The target was a DUF4279 domain-containing protein from Alteromonadales: MLDSYATLRVTSDTLSLKDINDLLGEPSDGFSKGDEYGNAKRLRNHTQWNLTLGRDKNSSLQSDILEILEFLSHKETDNLFEECSVDIFCMLSSDNGQGSFTLDQNVCDKLSKLKLPITFDFYSD

The starting antibody Fv, numbered sequentially along each chain, was: VH: EVQLVESGGGLVQPGGSLRLSCAASGFTFSEYHMNWVRQAPGKGLEWVSWIFYNGKTKYYADSVKGRFTISRDNAKNSLSLQMNSLRDEDTAVYYCARDPNPGILDSDEVWGQGTTVTVSS VL: DIQMTQSPSSVSASVGDRVTITCRASQGIDDRLAWYQQKPGKAPKFLIYAASSLQSGVPSRFSGSGSGTDFTLTISSLQPEDFATYYCLQYYSNRRTFGGGTKVEIK

This is the structural model for those sequences.
């Protein structure tokens, strides 16, 4: 069985989380540059805005990626890509050493039009 | 405050069993993969086991595979290690550790203070 | 499993010294290497990931380099709080392995 989720990651050295929220809406999670974190009260050296799909539901990786791409297709992305680095981060895990997923033509076309990198992080036996 | 607290260590005879627990607080436990790491007296670190955030995928070091079982209860914010068929070489301090979130740039890694397992006649 | 050969096993050094620790992997691991610091009686502390990326809050005197099989941790000017044992860890494989450790001691 292949478990998966997909995260739209938006990072910036210049914008706050509120600034990105104004462009994209509320994230699944995130932080602003300068926020304290950890028990040593370290400071975040960048802003990160994350929208994660598929963690708590039985959805395919392709459908999660497509939902992210449809989300972005309704946003003004010129300013976003000017101020931020953006990618889709995909987590994948197999419990039996193998698995497969499909990125169909519609997904691939949307990735290409948005010039979005996609990152896969694999775990298997 | 982010904390991991191990418990369940003790003295056990070879061939015996122990169950270690790790209580998590101060963070959303169900979003993080978890590890067990051990250190024998006077020795280096040895990775033992890893479990996926949802509990479905698990990895084990060869030295413990078939004898140890990692599990998690996300409703109770707890990680467990069931140790069966214990051997002298399993004597160590056992740490639970929260993996960095791979989707967060500069994510923090957190360790507990450890619990001691002694396997001796 | 991927074997991590760490050297030296110990080094005696004075405050202000430059200290260099190496790890060699038995196969290519890209940049999937971490460095940890451990003081006696304490849990390990995470220093560096992806071979060269400093965790926030780690002093800039620490640096990491390398890719493939050969990796280096450097402390540019040793401080009193840096006397500890240092470990590398490969996480290229899902069966992670630590190096044997390098103890940095007061000369």
């Amino acid at each position: 069985m292949l478990d998966s989720y997909a995260t739209l990651r938006v990072t910036s050295d210049t914008l706050s989380l509120k600034d990105i929220n104004d462009l994209l809406g509320e994230p699944s999670d995130g932080f602003s540059k300068g926020d304290e974190y950890g028990n040593a009260k370290r400071l975040r050296n960048h802003t990160q805005w994350n929208l994660t799909l598929g963690r708590d539901k039985n959805s395919s990786l392709q459908s999660d990626i497509l939902e992210i791409l449809e989300f972005l297709s309704h946003k003004e992305t010129d300013n976003l890509f000017e101020e931020c680095s953006v990618d889709i981060f995909c987590m994948l895990s197999s419990d039996n050493g193998q698995g497969s997923f499909t990125l169909d033509q519609n997904v691939c076309d949307k990735l290409s039009k948005l010039k979005l990198p996609i990152t896969f992080d694999f775990y298997s036996d | 405050e982010v904390q991991l607290v191990e418990s369940g260590g003790g003295l056990v005879q070879p061939g015996g069993s122990l169950r270690l627990s790790c209580a998590a607080s101060g963070f959303t436990f169900s979003e993080y993969h978890m590890n067990w790491v051990r250190q024998a007296p006077g020795k280096g670190l040895e990775w033992v086991s890893w479990i996926f955030y949802n509990g479905k995928t698990k990895y084990y070091a060869d030295s413990v595979k078939g004898r140890f079982t990692i599990s998690r209860d996300n409703a109770k914010n707890s990680l467990s290690l069931q140790m069966n068929s214990l051997r002298d070489e399993d004597t160590a301090v056992y740490y639970c550790a929260r993996d960095p979130n791979p989707g967060i740039l500069d994510s923090d890694e957190v360790w507990g203070q450890g619990t001691t397992v002694t396997v001796s006649s | 499993d991927i074997q991590m050969t760490q050297s030296p096993s110990s080094v005696s050094a004075s405050v202000g010294d430059r200290v260099t620790i190496t790890c060699r992997a038995s196969q290519g691991i890209d940049d999937r290497l971490a460095w940890y610091q451990q003081k006696p009686g304490k849990a390990p502390k995470f220093l560096i990931y992806a071979a060269s990326s400093l965790q926030s809050g780690v002093p800039s005197r620490f640096s990491g380099s390398g890719s493939g099989t050969d990796f280096t941790l450097t402390i540019s000017s040793l401080q009193p709080e840096d006397f500890a044992t240092y470990y590398c860890l490969q996480y290229y494989s899902n069966r992670r392995t630590f190096g044997g450790g390098t103890k940095v001691e007061i000369k």

All structures and binding outcomes here were estimated computationally, and none was measured.

The first variant combined heavy-chain Tyr53Lys and Asp108Trp. Tyr53 had rested against target Tyr5 and Arg55, while Asp108 had touched target Tyr37 and formed a salt bridge with Arg42. As a result of the pair, predicted affinity decreased, and the starting design remained the incumbent. No reliable pose emerged. Losing either the aromatic packing or the charge pairing could have been responsible.

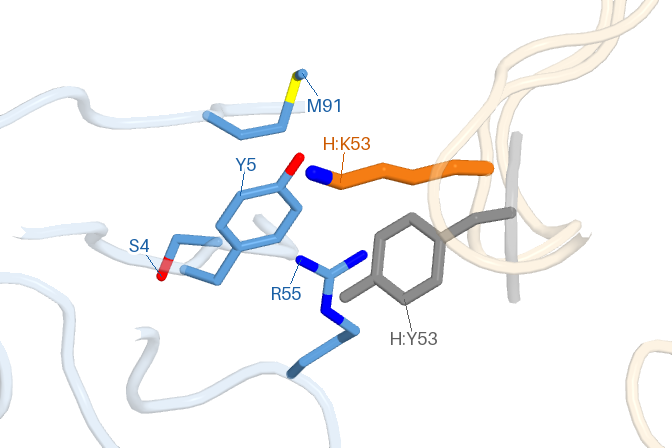
Heavy-chain Tyr53Lys laid onto the earlier pose, with the old side chain gray, the new one orange, and target Tyr5, Arg55 and Met91 blue. Dashes in these pictures mark polar contacts in a single prediction; the text goes by what most predictions agree on, which may be fewer bonds.

Heavy-chain His33Val replaced a histidine that only grazed target Met91 and Tyr123. Predicted binding after this substitution deteriorated. The complex could not be placed with confidence, and such faint original contacts did not explain the loss.

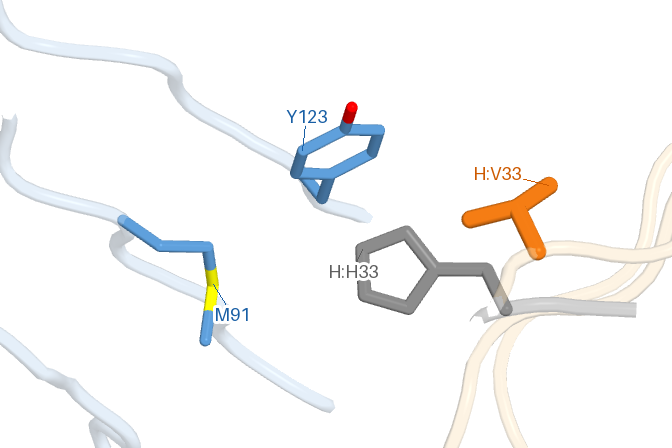
Heavy-chain His33Val beside target Met91 and Tyr123.

Heavy-chain His33Asn put an amide at the same lightly contacting position. The effect on modelled binding was about neutral, and His33 stayed. Asparagine still brushed target Met91 and Tyr123. Elsewhere, heavy-chain Glu31 traded its backbone hydrogen bond to target Arg55 for a salt bridge, and the heavy-chain Pro102 backbone bonded to target Arg9. Set beside valine, this suggested that position 33 preferred a polar side chain or disliked branching near the backbone.

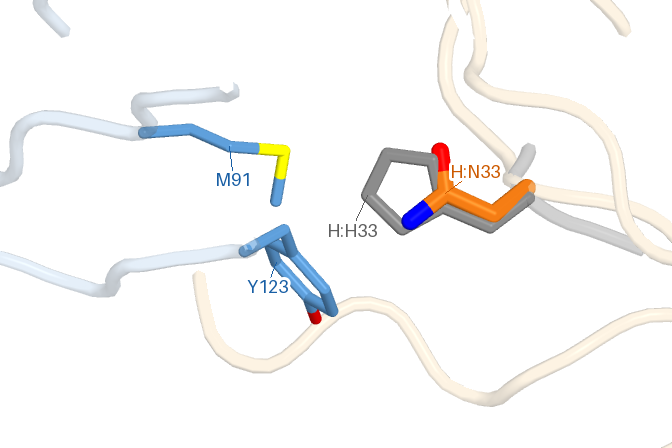
Heavy-chain His33Asn beside target Met91 and Tyr123.

Heavy-chain Tyr59Arg came with light-chain Ser56Arg. Tyr59 had hydrogen-bonded to the target Ser124 backbone and touched Asp125, and Ser56 had hydrogen-bonded to target Tyr37 and Arg42. When both were applied, predicted binding went down, with no dependable pose. Positive charge near target Arg42 may have been unfavorable, but neither substitution was tested alone.

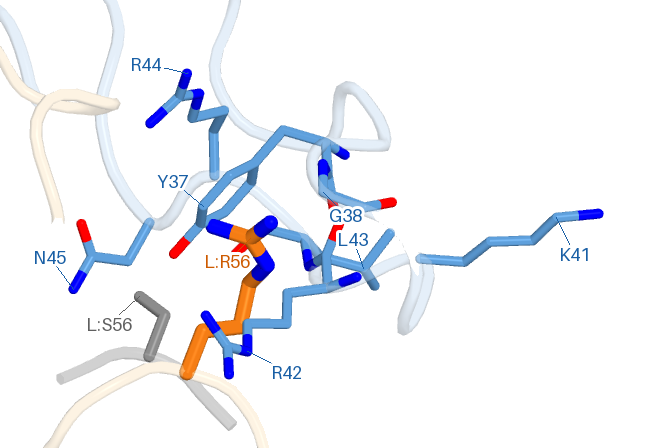
Light-chain Ser56Arg laid onto the earlier pose, near target Tyr37, Lys41, Arg42 and Arg44.

Heavy-chain Trp50Leu removed an indole that lay against target Tyr123. Put simply, the binder was expected to stick less tightly. Its position on the target became uncertain, perhaps because leucine could not replace the broad aromatic face.

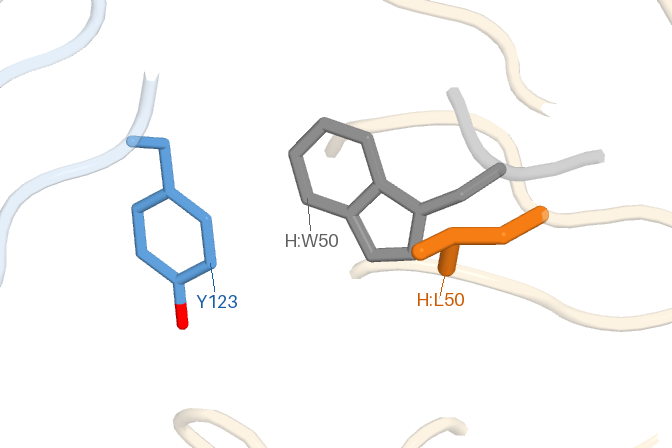
Heavy-chain Trp50Leu beside target Tyr123.

Heavy-chain Trp50Val offered target Tyr123 a still smaller partner in place of that indole. The change decreased the binder's computed affinity and left no trustworthy pose. Both results implied that hydrophobicity alone was insufficient here.

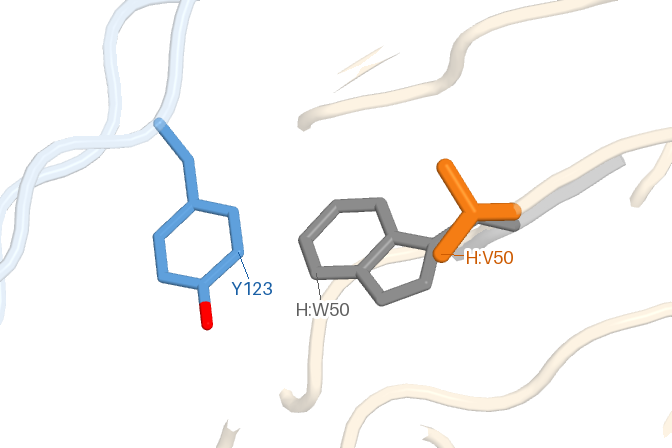
Heavy-chain Trp50Val laid onto the earlier pose, beside target Tyr123.

Light-chain Asn94Phe replaced an amide hydrogen-bonded to the backbone of target Ser124. As a result, predicted affinity decreased. No convincing complex was obtained. Phenylalanine's side chain could not make that bond, and its ring may have crowded the end of the target chain.

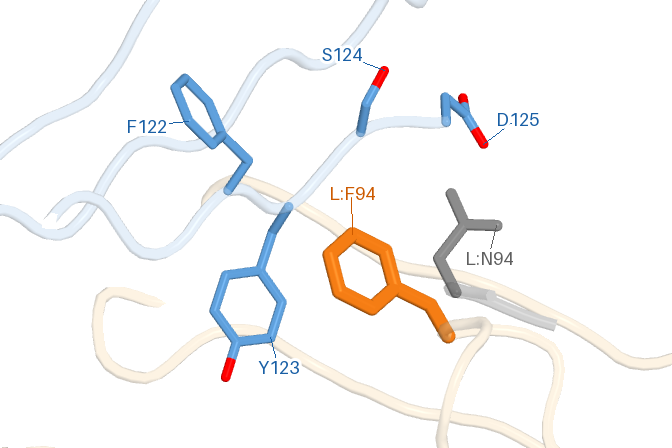
Light-chain Asn94Phe near target Tyr123, Ser124 and Asp125.

Heavy-chain Ile104Met changed a CDR-H3 residue that leaned on target Phe31. Predicted binding after this substitution improved, and the variant became the incumbent. Methionine kept that contact and also reached target Asp29 and Gln48, while the heavy-chain Gly103 backbone gained a hydrogen bond to target Asn50. The longer, unbranched side chain probably let the loop settle more closely against the target's strands.

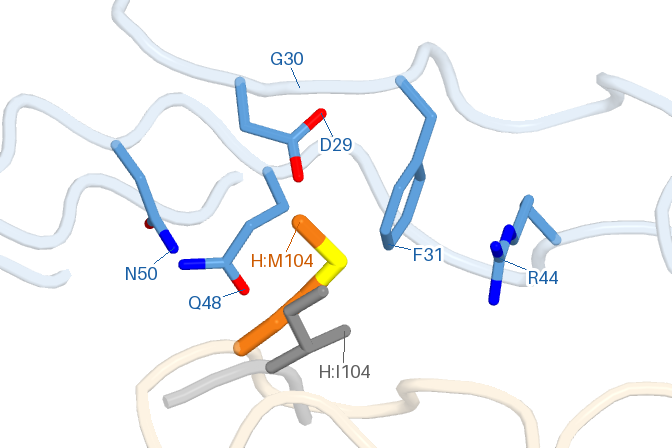
Heavy-chain Ile104Met among target Asp29, Phe31, Gln48 and Asn50.

Heavy-chain Asn54Tyr replaced a CDR-H2 hydrogen-bond partner of target Asp3. The effect on modelled binding was strongly negative. The pose was unresolved, but tyrosine was plausibly too long to reproduce a compact polar contact.

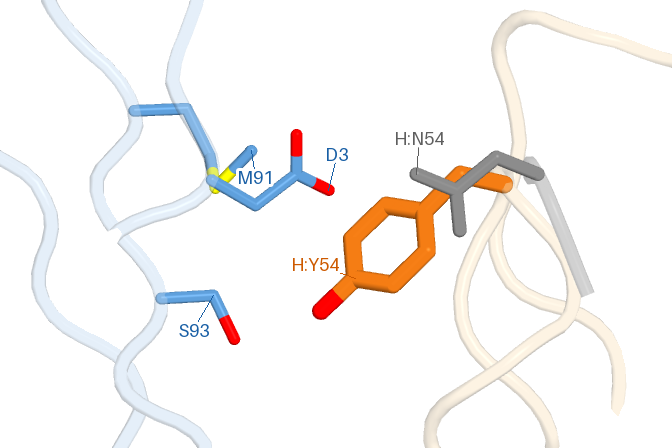
Heavy-chain Asn54Tyr laid onto the earlier pose, near target Asp3, Met91 and Ser93.

Heavy-chain Tyr53His and Pro102Met altered residues that sat against target Tyr5 and Phe89, respectively. With both applied, predicted binding went down sharply, and no reliable arrangement emerged. A smaller, more polar ring at 53 or the loss of proline's rigidity in CDR-H3 could each have contributed.

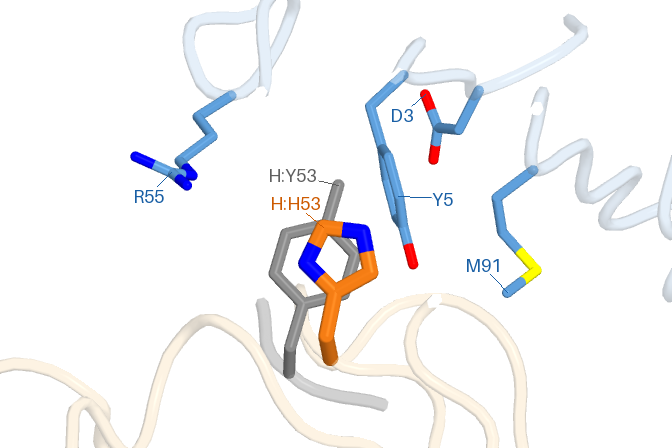
Heavy-chain Tyr53His near target Asp3, Tyr5, Arg55 and Met91.

Heavy-chain Gly103Val added a side chain where glycine had offered a backbone hydrogen bond to target Asn50. In short, the binder was predicted to stick more tightly, and Val103 joined Met104 in the incumbent. Valine packed against target Tyr5, Thr7 and Phe89, and its backbone now bonded to Arg9 and Gln48. Heavy-chain Glu31 gained a salt bridge with target Arg55, while heavy-chain Met104 left target Asp29. Valine apparently filled space that glycine had left empty, while still allowing backbone hydrogen bonding.

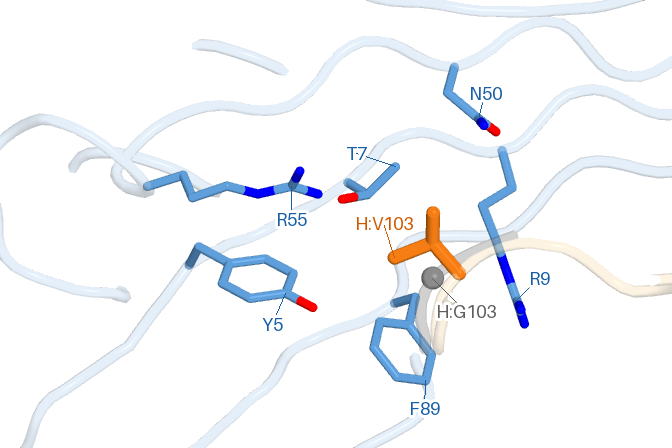
Heavy-chain Gly103Val among target Tyr5, Thr7, Arg9 and Phe89.

Heavy-chain Tyr53Pro removed the ring lying against target Tyr5 and Arg55. This change lowered the binder's predicted affinity. Proline scarcely reached Arg55, and heavy-chain Tyr59 lost its hydrogen bond to target Ser124. New CDR-H3 contacts with target Asp29 and Tyr37 seemingly could not offset the missing aromatic packing or a possible distortion of CDR-H2.

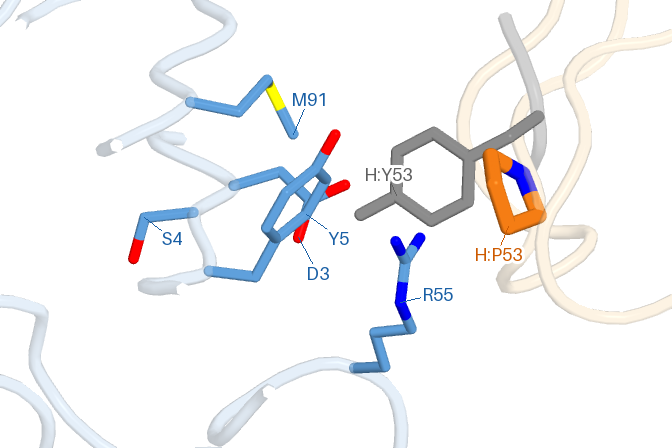
Heavy-chain Tyr53Pro near target Tyr5, Arg55 and Met91.

Heavy-chain Thr57Tyr enlarged a CDR-H2 residue hydrogen-bonded to target Ser93. As a result, computed affinity decreased. Tyrosine kept a bond to Ser93 and spread over target Ser94 and Asp95, but heavy-chain Tyr59 lost its bond to target Ser124, and the heavy-chain N-terminus left target Asn39. These mixed changes did not clearly explain the decline.

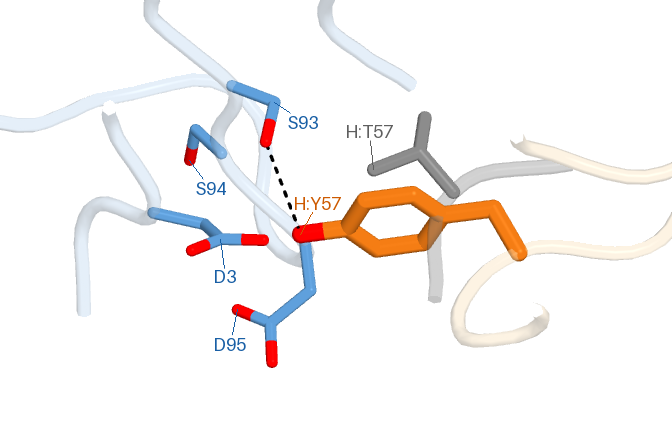
Heavy-chain Thr57Tyr beside target Ser93, Ser94 and Asp95.

Heavy-chain Leu105Thr changed a CDR-H3 residue that touched target Thr11 and His46 and bonded through its backbone to Gln48. Predicted binding afterward remained comparable, so Leu105 was retained. Threonine preserved the backbone bond and added side-chain hydrogen bonds to target His46 and Gln48. Polar contacts appeared to make up for the lost hydrophobic packing.

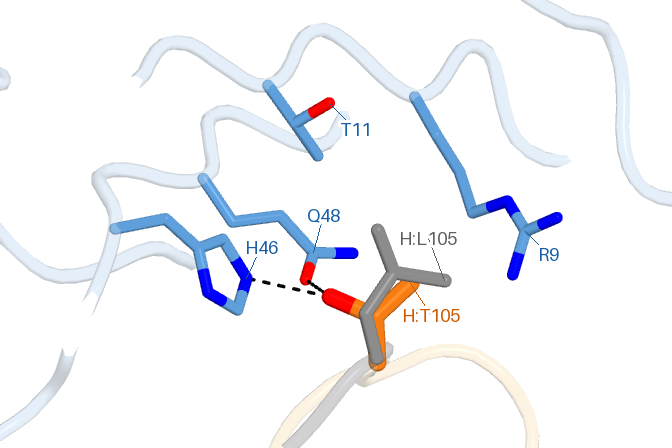
Heavy-chain Leu105Thr near target Thr11, His46 and Gln48.

Heavy-chain Tyr59Met was paired with light-chain Ser56Trp. In the incumbent, Tyr59 bonded to the target Ser124 backbone, and the Ser56 backbone bonded to target Arg42. The combined effect on predicted binding was roughly neutral, and neither was kept. Methionine lay against target Ser124 and Asp125 and tryptophan against Arg42, while heavy-chain Asp106 lost its backbone bond to target Arg44. Packing may have compensated for hydrogen bonds, or the substitutions may have had opposing effects.

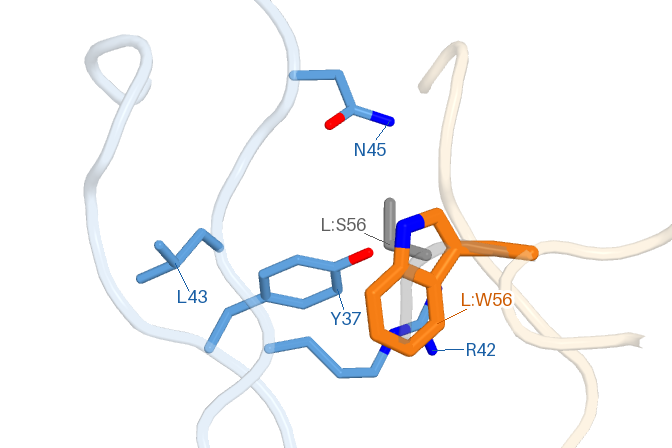
Light-chain Ser56Trp near target Tyr37, Arg42, Leu43 and Asn45.

Heavy-chain Thr57Leu came with heavy-chain Ser107Asp. Thr57 had hydrogen-bonded to target Ser93, whereas Ser107 had no persistent target contact. When both were applied, predicted binding went up, and this variant became the incumbent. Leucine nestled against target Asp95, Tyr123, Ser124 and Asp125, and aspartate formed a salt bridge with Arg44. Light-chain Phe46 and Ser56 gained hydrogen bonds to target Arg42 and Leu43, respectively, while the heavy-chain N-terminus left target Asn39. Broader packing and complementary charge were both plausible causes, but their contributions were not separated.

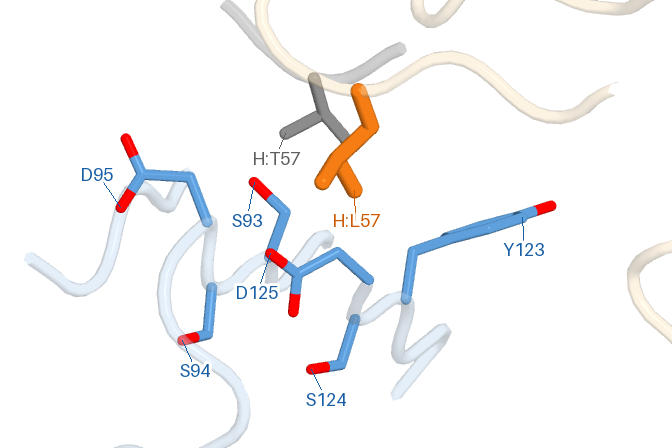
Heavy-chain Thr57Leu among target Ser93, Asp95, Tyr123, Ser124 and Asp125.

Heavy-chain Trp50Ile and Tyr53Leu replaced the aromatic partners of target Tyr123 and Tyr5. Put plainly, the binder was expected to stick far less tightly. Isoleucine made no lasting contact, and leucine only skimmed target Tyr5 and Arg55. Heavy-chain Phe52 also came away from target Met91 and Ser93, and heavy-chain Pro102 from target Phe89, suggesting that one or both rings had helped seat their neighbors.

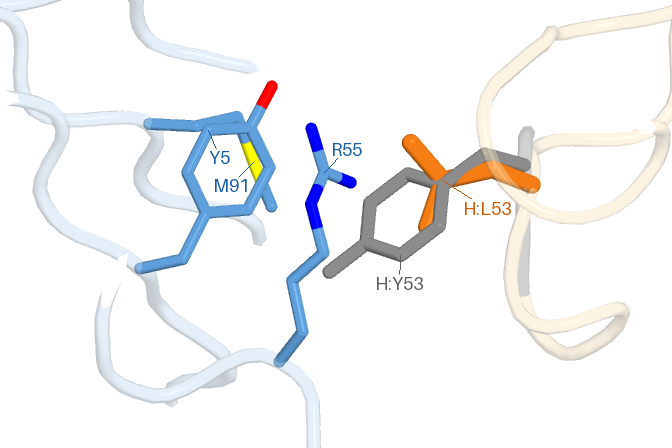
Heavy-chain Tyr53Leu near target Tyr5, Arg55 and Met91.

The best design carried heavy-chain Thr57Leu, Gly103Val, Ile104Met and Ser107Asp. It ranked far above the start in predicted binding, with a confidently modelled interface. Its sequence was: VH: EVQLVESGGGLVQPGGSLRLSCAASGFTFSEYHMNWVRQAPGKGLEWVSWIFYNGKLKYYADSVKGRFTISRDNAKNSLSLQMNSLRDEDTAVYYCARDPNPVMLDDDEVWGQGTTVTVSS VL: DIQMTQSPSSVSASVGDRVTITCRASQGIDDRLAWYQQKPGKAPKFLIYAASSLQSGVPSRFSGSGSGTDFTLTISSLQPEDFATYYCLQYYSNRRTFGGGTKVEIK

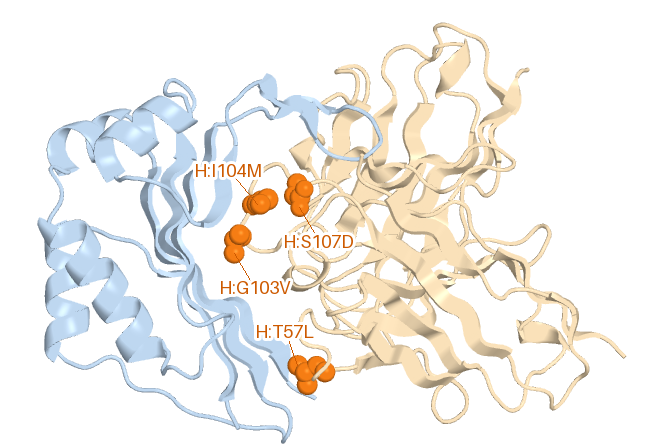
The whole final complex, with the target pale blue, the binder pale orange, and side chains differing from the start as orange spheres.

Overall, the predictions favored a binder that covered the target's strands with aromatic and hydrophobic side chains. Heavy-chain Trp50, Phe52 and Tyr53 together met target Tyr123, Met91 and Tyr5. In CDR-H3, the preferred arrangement was Pro102 against target Phe89, a small hydrophobic residue at 103, flexible methionine at 104 against target Phe31, and backbone hydrogen bonds to target Arg9 and Gln48. Around this core, heavy-chain Glu31, Asp107 and Asp108 paired with target Arg55, Arg44 and Arg42, and heavy-chain Lys56 with target Asp3. Heavy-chain Leu57 and Asp107 were supported only as a pair.

The predictions tolerated heavy-chain Asn33 or Thr105, and heavy-chain Met59 together with light-chain Trp56. They disfavored every variant that replaced heavy-chain Trp50 or Tyr53, as well as aromatic rings in place of the compact hydrogen-bonding residues heavy-chain Asn54, heavy-chain Thr57 and light-chain Asn94. They also argued against valine at heavy-chain 33 and against arginines introduced together at heavy-chain 59 and light-chain 56.